Designing a nanobody against a Mycobacterium avium cutinase family protein

The binder covers a patch of loops and helical turns on a cutinase family protein from Mycobacterium avium. The patch is rich in aspartates, with a valine and two prolines offering nonpolar surface.

Target sequence: SPPPADGANDARDHIAEMVDRCPSTRLVLGGFSQGAAAVSMLAGVPPVGQRIGNFGSAPPLDPGLASKIAAVAVFGNPGNRFNTPLSTTGAFAGRAIDLCSDGDPVCVVGGRDRDAHHVYEDPPYPAQAAGFIAGRV

Starting nanobody, numbered sequentially along the chain: QVQLVESGGGLVQAEGSLRLSCLVSGDISMDKTLGWYRQAPGKQREFVARISGRGSTFYADSVRGRFTISKDNSKKTLYLQMGSLQPEDTAVYYCRLPSEDGYWGQGTQVTVSS

At the start, the binder's CDR1 loop meets target Asp113 and Asp115. CDR2 spans Asp102, Val119, Pro123 and Pro124, while CDR3 lies against Asp115, His118 and Val119. Each design is compared with the best so far, called the working design. All structures and effects come from computed predictions, not measurements.

1. What is the predicted consequence of R50D+E100D? Binding is greatly reduced. In the starting binder, Arg50 of CDR2 rests on target Val119 and hydrogen bonds to the backbone of Pro123, while Glu100 of CDR3 lies against His118. The variant cannot be placed reliably. Aspartate is probably too short to replace arginine and brings negative charge to an acidic surface, though either mutation could be responsible.

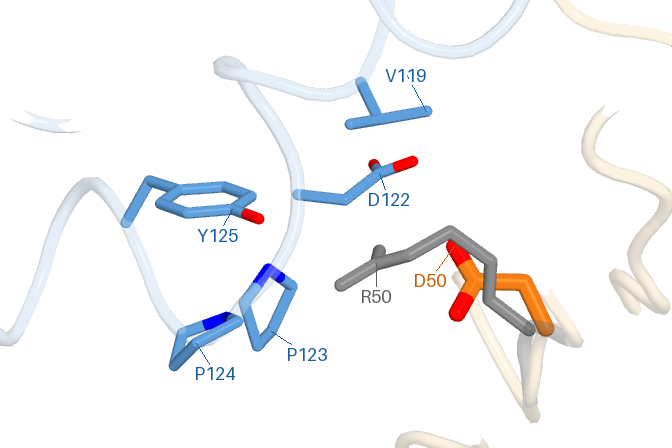
R50D laid onto the starting pose near target Val119 and Pro123, with the old side chain gray, the new one orange and target residues blue. In every panel, a dashed line is a polar contact in that particular model; the description keeps to bonds found in a majority of the models.

2. Would you expect K32G+E100L to help the binder engage the target? Yes, it is predicted to help, and it becomes the working design. Lys32 of CDR1 only grazes target Arg112 through Asp115, and glycine does little more than brush Asp113 and Asp115. Leu100 gives up the His118 contact, and binder Leu97 loses Asp115. The contacts do not explain the gain, though shedding a glutamate may suit an acidic patch.

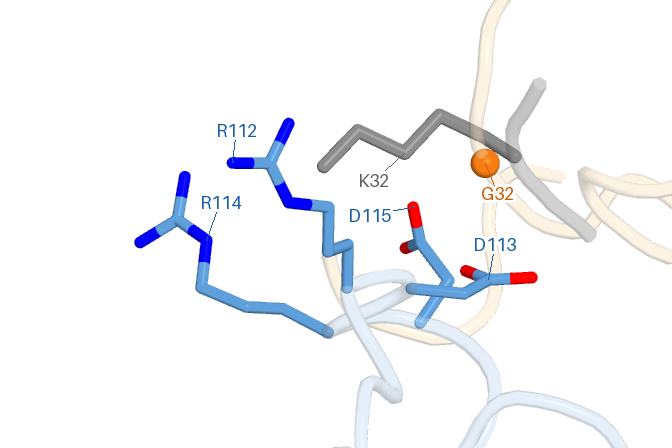
K32G beside target Arg112, Asp113, Arg114 and Asp115.

3. Does R50Y+F58Y weaken predicted binding? Yes, greatly. In CDR2, Tyr58 lies on target Pro123 and Pro124 as phenylalanine did. Tyr50 keeps the Val119 contact but loses the hydrogen bond to Pro123, and framework Tyr37 no longer packs against target Asp122. New contacts, from binder Arg54 to Asp102 and Ser99 to His118, do not compensate. Losing the arginine is the likelier cause.

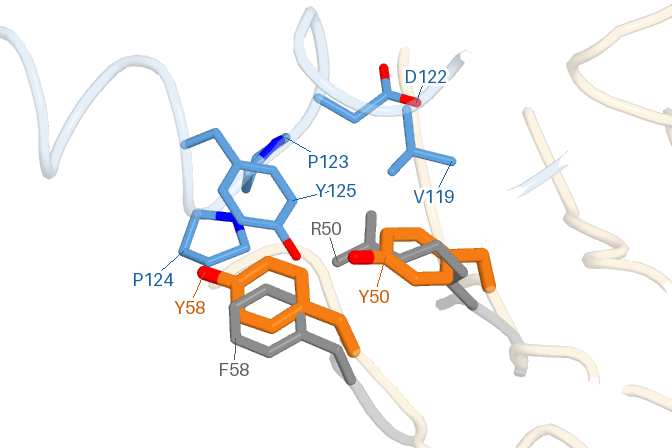
R50Y+F58Y near target Val119, Asp122, Pro123 and Pro124.

4. How does R50N+P98Q affect modelled binding? It falls sharply, and no dependable pose emerges. Asparagine is polar but lacks the reach and charge of Arg50. In CDR3, glutamine replaces a rigid proline that nestles against target Asp115, His118 and Val119. Either loss could unsettle the interface.

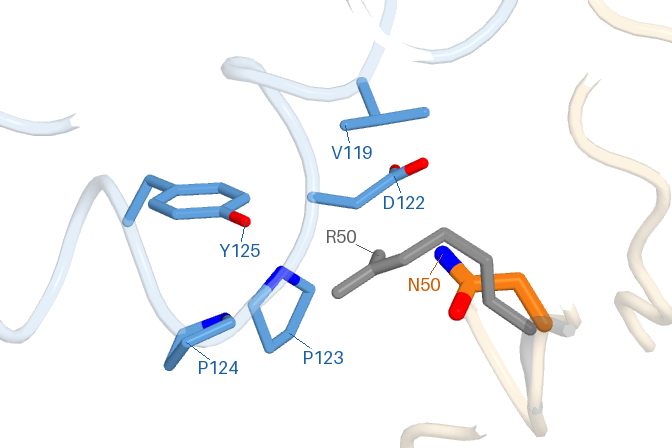
R50N laid onto the working design's pose near target Val119 and Pro123.

5. Should T33K+R50H help engagement? No, it is predicted to hinder it severely, leaving the pose uncertain. Thr33 of CDR1 hydrogen bonds to target Asp113 through both backbone and side chain, and touches Asp115. Lysine offers a complementary charge but may be too long for that arrangement. Histidine, shorter than arginine and usually neutral, may also fail to reach Pro123.

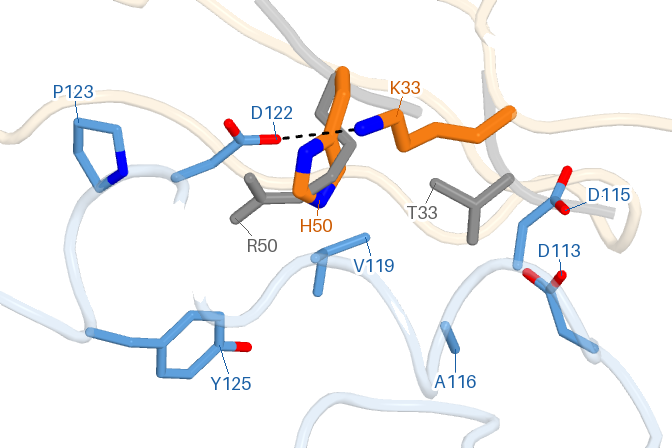
T33K+R50H near target Asp113, Asp115, Val119 and Pro123.

6. Does G32F+F58V weaken binding in the prediction? No, it strengthens it, and both mutations are carried forward. Where glycine made glancing contact, Phe32 packs against target Arg114 and Asp115, and binder Ser99 gains a hydrogen bond to Arg114. Val58 only skims the prolines that phenylalanine covered. The added surface at position 32 plausibly drives the gain, but the pair is not separated.

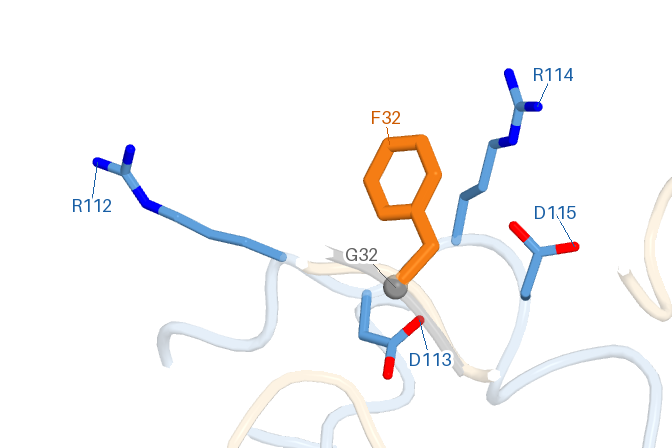
G32F beside target Arg112, Asp113, Arg114 and Asp115.

7. What does V58N+P98V do to predicted binding? It reduces it greatly, with no trustworthy placement. Asparagine puts a polar group by target Pro123 and Pro124, which valine lightly touches. Val98 stays nonpolar but lacks the proline ring, which may hold CDR3 in shape against Asp115, His118 and Val119.

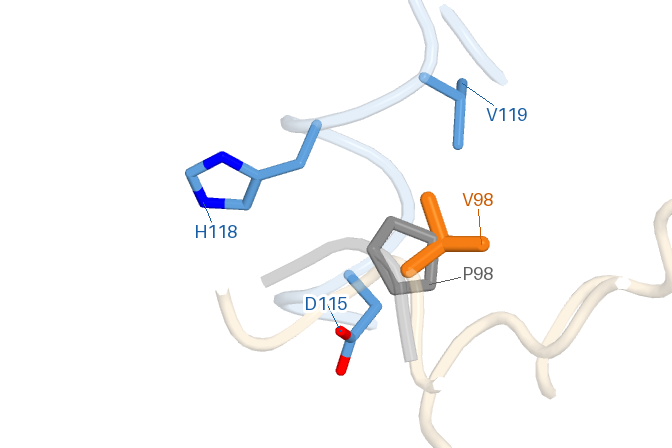
P98V laid onto the working design's pose near target Asp115, His118 and Val119.

8. Would you expect L97H to help? No, the prediction is much worse and the pose unresolved. In the current working design, Leu97 of CDR3 again packs against target Asp115. Histidine could in principle hydrogen bond to an aspartate, but its flat, polar ring apparently fits less well than leucine's branched chain.

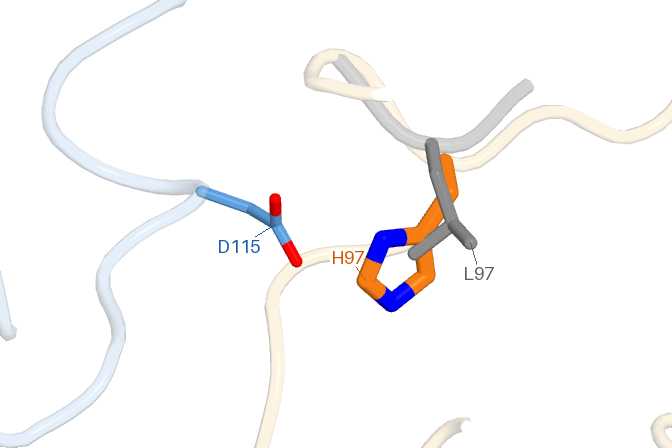
L97H next to target Asp115.

9. Does S52Y weaken modelled binding? No, it improves it, giving a new working design. Ser52 of CDR2 makes one hydrogen bond, to target Asp102. Tyrosine trades that for packing against Ser101, Asp102, Ala116 and Val119, plus a hydrogen bond to Tyr125. The ring seems to fill space that serine leaves empty while still offering a hydroxyl.

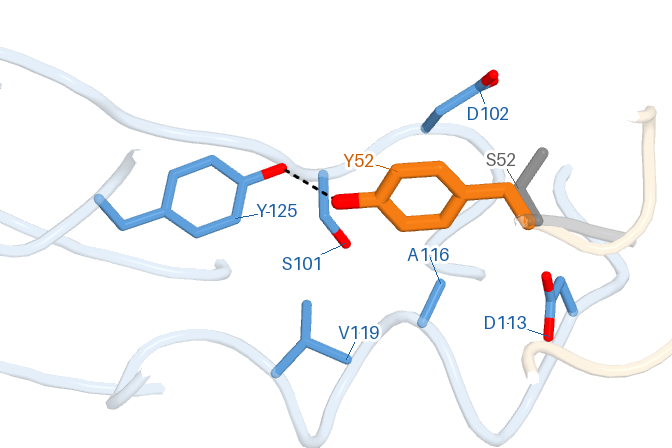
S52Y among target Ser101, Asp102, Ala116, Val119 and Tyr125.

10. What is the predicted effect of F32G+Y52S? Binding is much reduced. Phe32, by now covering target Asp113 as well as Arg114 and Asp115, gives way to a glycine that scarcely touches the surface. Ser52 retains only a hydrogen bond to Asp102. Binder Leu97 loses Asp115, and Ser99 packs there but loses its bond to Arg114. The two rings together seem to supply much of the fit.

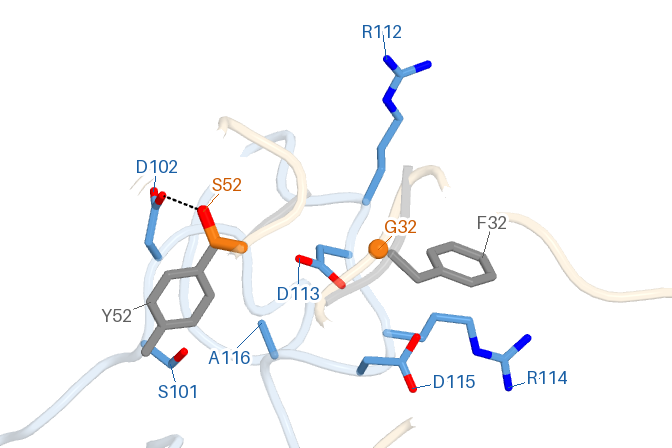
F32G+Y52S near target Asp102, Asp113, Arg114, Asp115 and Ala116.

11. Is F32N+P98L likely to help engagement? No, it is expected to hinder it badly, and the binder finds no clear position. Asparagine offers less surface than phenylalanine to target Asp113 through Asp115. Leucine is bulkier and more flexible than Pro98, and may sit poorly against His118 and Val119. Their shares of the loss are unknown.

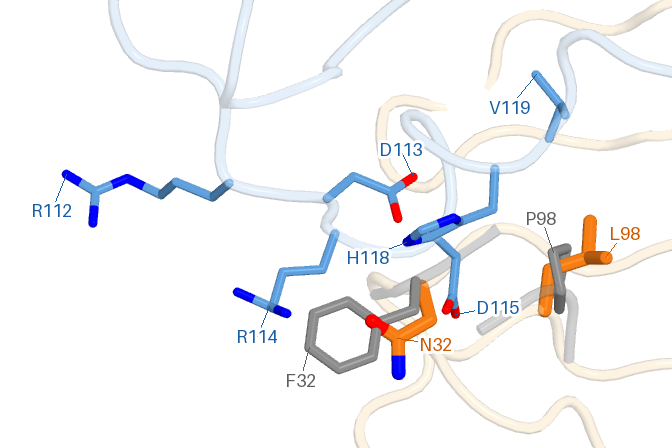
F32N+P98L near target Asp113, Arg114, Asp115, His118 and Val119.

12. Does R96S weaken predicted binding? Yes, by a large margin, although neither residue at this CDR3 position keeps steady contact with the target. The changes lie elsewhere: binder Phe32 loses Asp113, Leu97 loses Asp115, and Ser99 packs against Asp115 but loses its bond to Arg114. Arg96 may support the loop's shape or supply useful charge near an acidic surface.

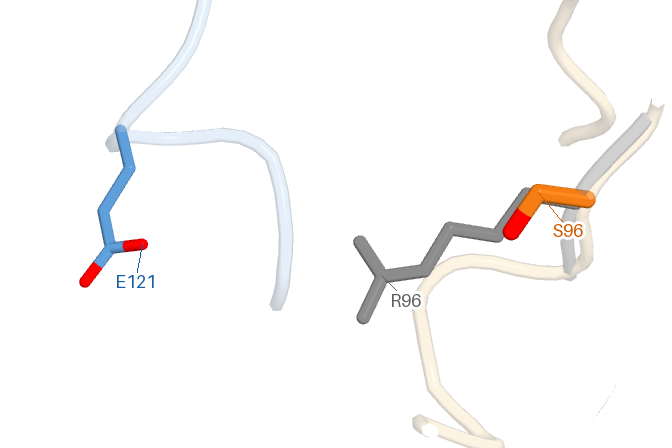
R96S shown with target Glu121.

13. How does V58L+S99P change computed binding? It drops steeply, with no reliable pose. Ser99 of CDR3 hydrogen bonds to target Arg114 and Asp115, with a further backbone bond to Asp115. Proline has neither a hydroxyl nor a backbone NH to do this. Leucine enlarges Val58, which now rests on Pro124, but its own effect is unclear.

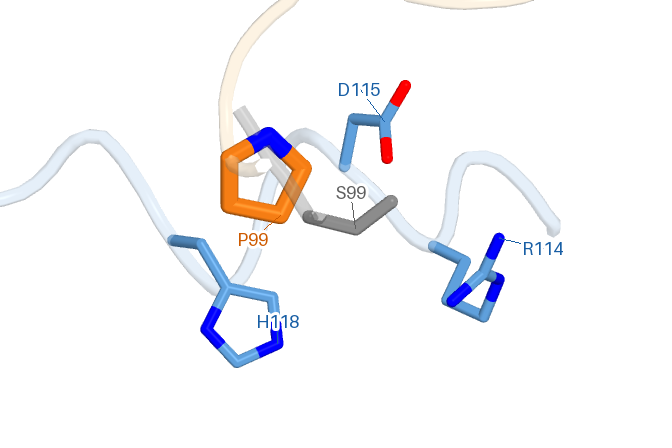
S99P near target Arg114, Asp115 and His118.

14. Would you expect F32K+Y52S to help? No, predicted engagement is far poorer. Despite its charge, Lys32 only brushes target Arg112, Asp113 and Asp115. Ser52 bonds to and touches Asp102 but loses tyrosine's other partners. Binder Gly53 loses its hydrogen bond to Asp113, and Ser99 its bond to Arg114, though it gains packing on Asp115. As in design 10, removing both rings looks costly.

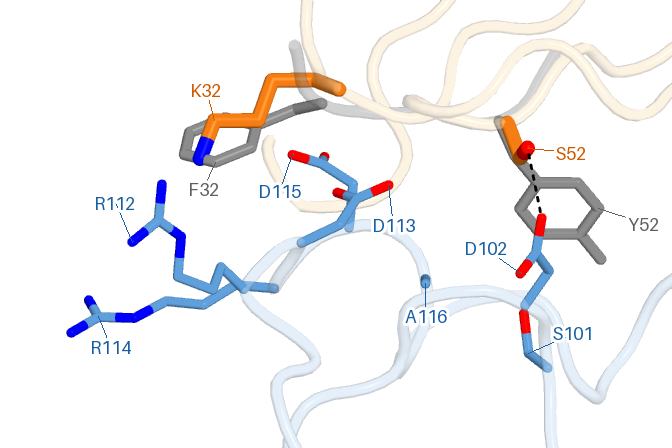
F32K+Y52S near target Asp102, Arg112, Asp113, Arg114 and Asp115.

15. Does P98M weaken binding in the model? Yes, severely, and the pose becomes uncertain. This mutation stands alone, so the loss belongs to position 98. Methionine is nonpolar and adaptable, yet evidently cannot stand in against target Asp115, His118 and Val119. With the glutamine, valine and leucine variants, this suggests that proline's compact, rigid shape is what counts.

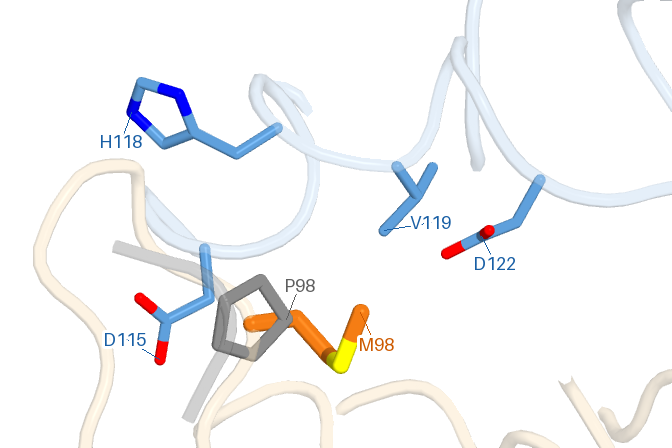
P98M near target Asp115, His118, Val119 and Asp122.

16. What is the expected consequence of G53K? Binding is greatly reduced. Gly53 of CDR2 hydrogen bonds through its backbone to target Asp113. Lysine keeps that bond, packs against Asp113 and adds a bond to the backbone of Arg112. These extra contacts do not explain the loss; a side chain here may strain the loop.

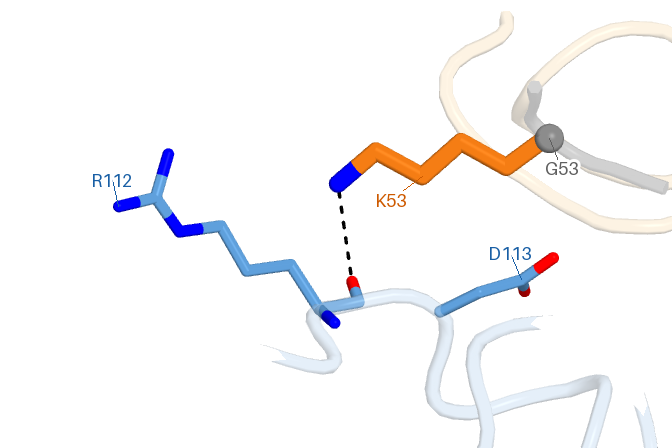
G53K beside target Arg112 and Asp113.

17. Should G53D help the binder engage? No, it is predicted to hinder it greatly. Asp53 keeps the backbone bond but presses an acid against target Asp113. Binder Phe32 loses Asp113 and Arg114, and Ser99 loses its bond to Arg114. Repulsion may contribute, but since both charges fare badly, a need for glycine's small size or flexibility is the better inference.

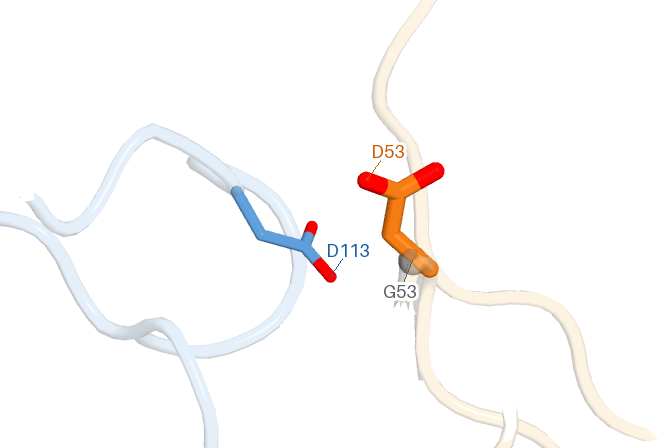
G53D beside target Asp113.

18. Does S99P by itself weaken predicted binding? Yes, greatly. Pro99 touches target His118 but forfeits all of serine's hydrogen bonds to Arg114 and Asp115, and binder Phe32 loses Asp113. This mutation alone could therefore account for much of the drop in design 13.

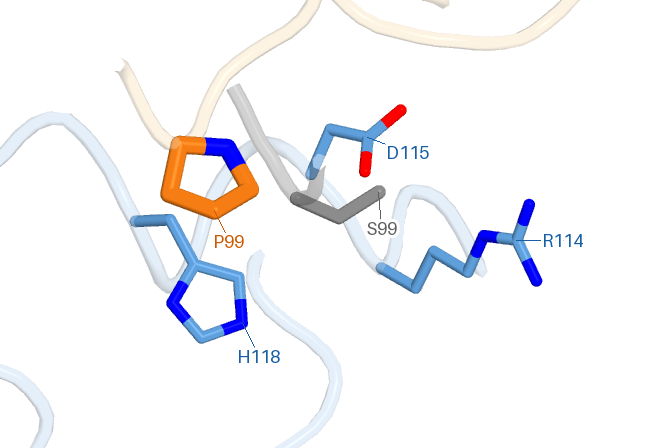
S99P beside target Arg114, Asp115 and His118.

The best overall is design 9, which differs from the start by K32F+S52Y+F58V+E100L. It has a confidently modelled interface and is predicted to bind far better than the starting nanobody.

Final sequence: QVQLVESGGGLVQAEGSLRLSCLVSGDISMDFTLGWYRQAPGKQREFVARIYGRGSTVYADSVRGRFTISKDNSKKTLYLQMGSLQPEDTAVYYCRLPSLDGYWGQGTQVTVSS

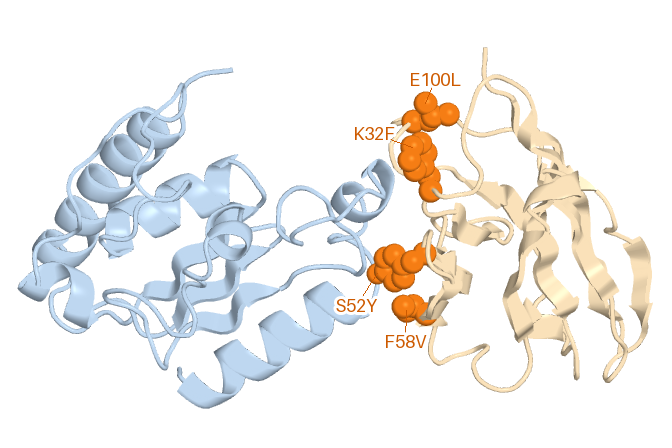
The whole final complex, with the target pale blue, the binder pale orange and side chains that differ from the start as orange spheres.

The predictions favor a binder that combines aromatic packing with well-placed hydrogen bonds. Tyrosine at 52 reaches from target Asp102 to Tyr125, and phenylalanine at 32 covers Asp113 through Asp115, though only the tyrosine's benefit is shown in isolation. CDR3 does best with Arg96 in support, Leu97 and Pro98 for packing, and Ser99 bonding to Arg114 and Asp115. Position 53 favors glycine. Arg50 and Thr33 also look worth keeping, although they are only ever changed in pairs.

Around these, binder Arg54 and Ser56 pair with target Asp102, and framework Tyr37 and Phe47 meet Asp122, with Phe47 also touching Pro123. Valine suffices at 58, and position 100 needs no steady contact. The predictions argue against side chains at 53, replacing Pro98, putting proline at 99, and assuming that a lysine will help simply because the surface is acidic.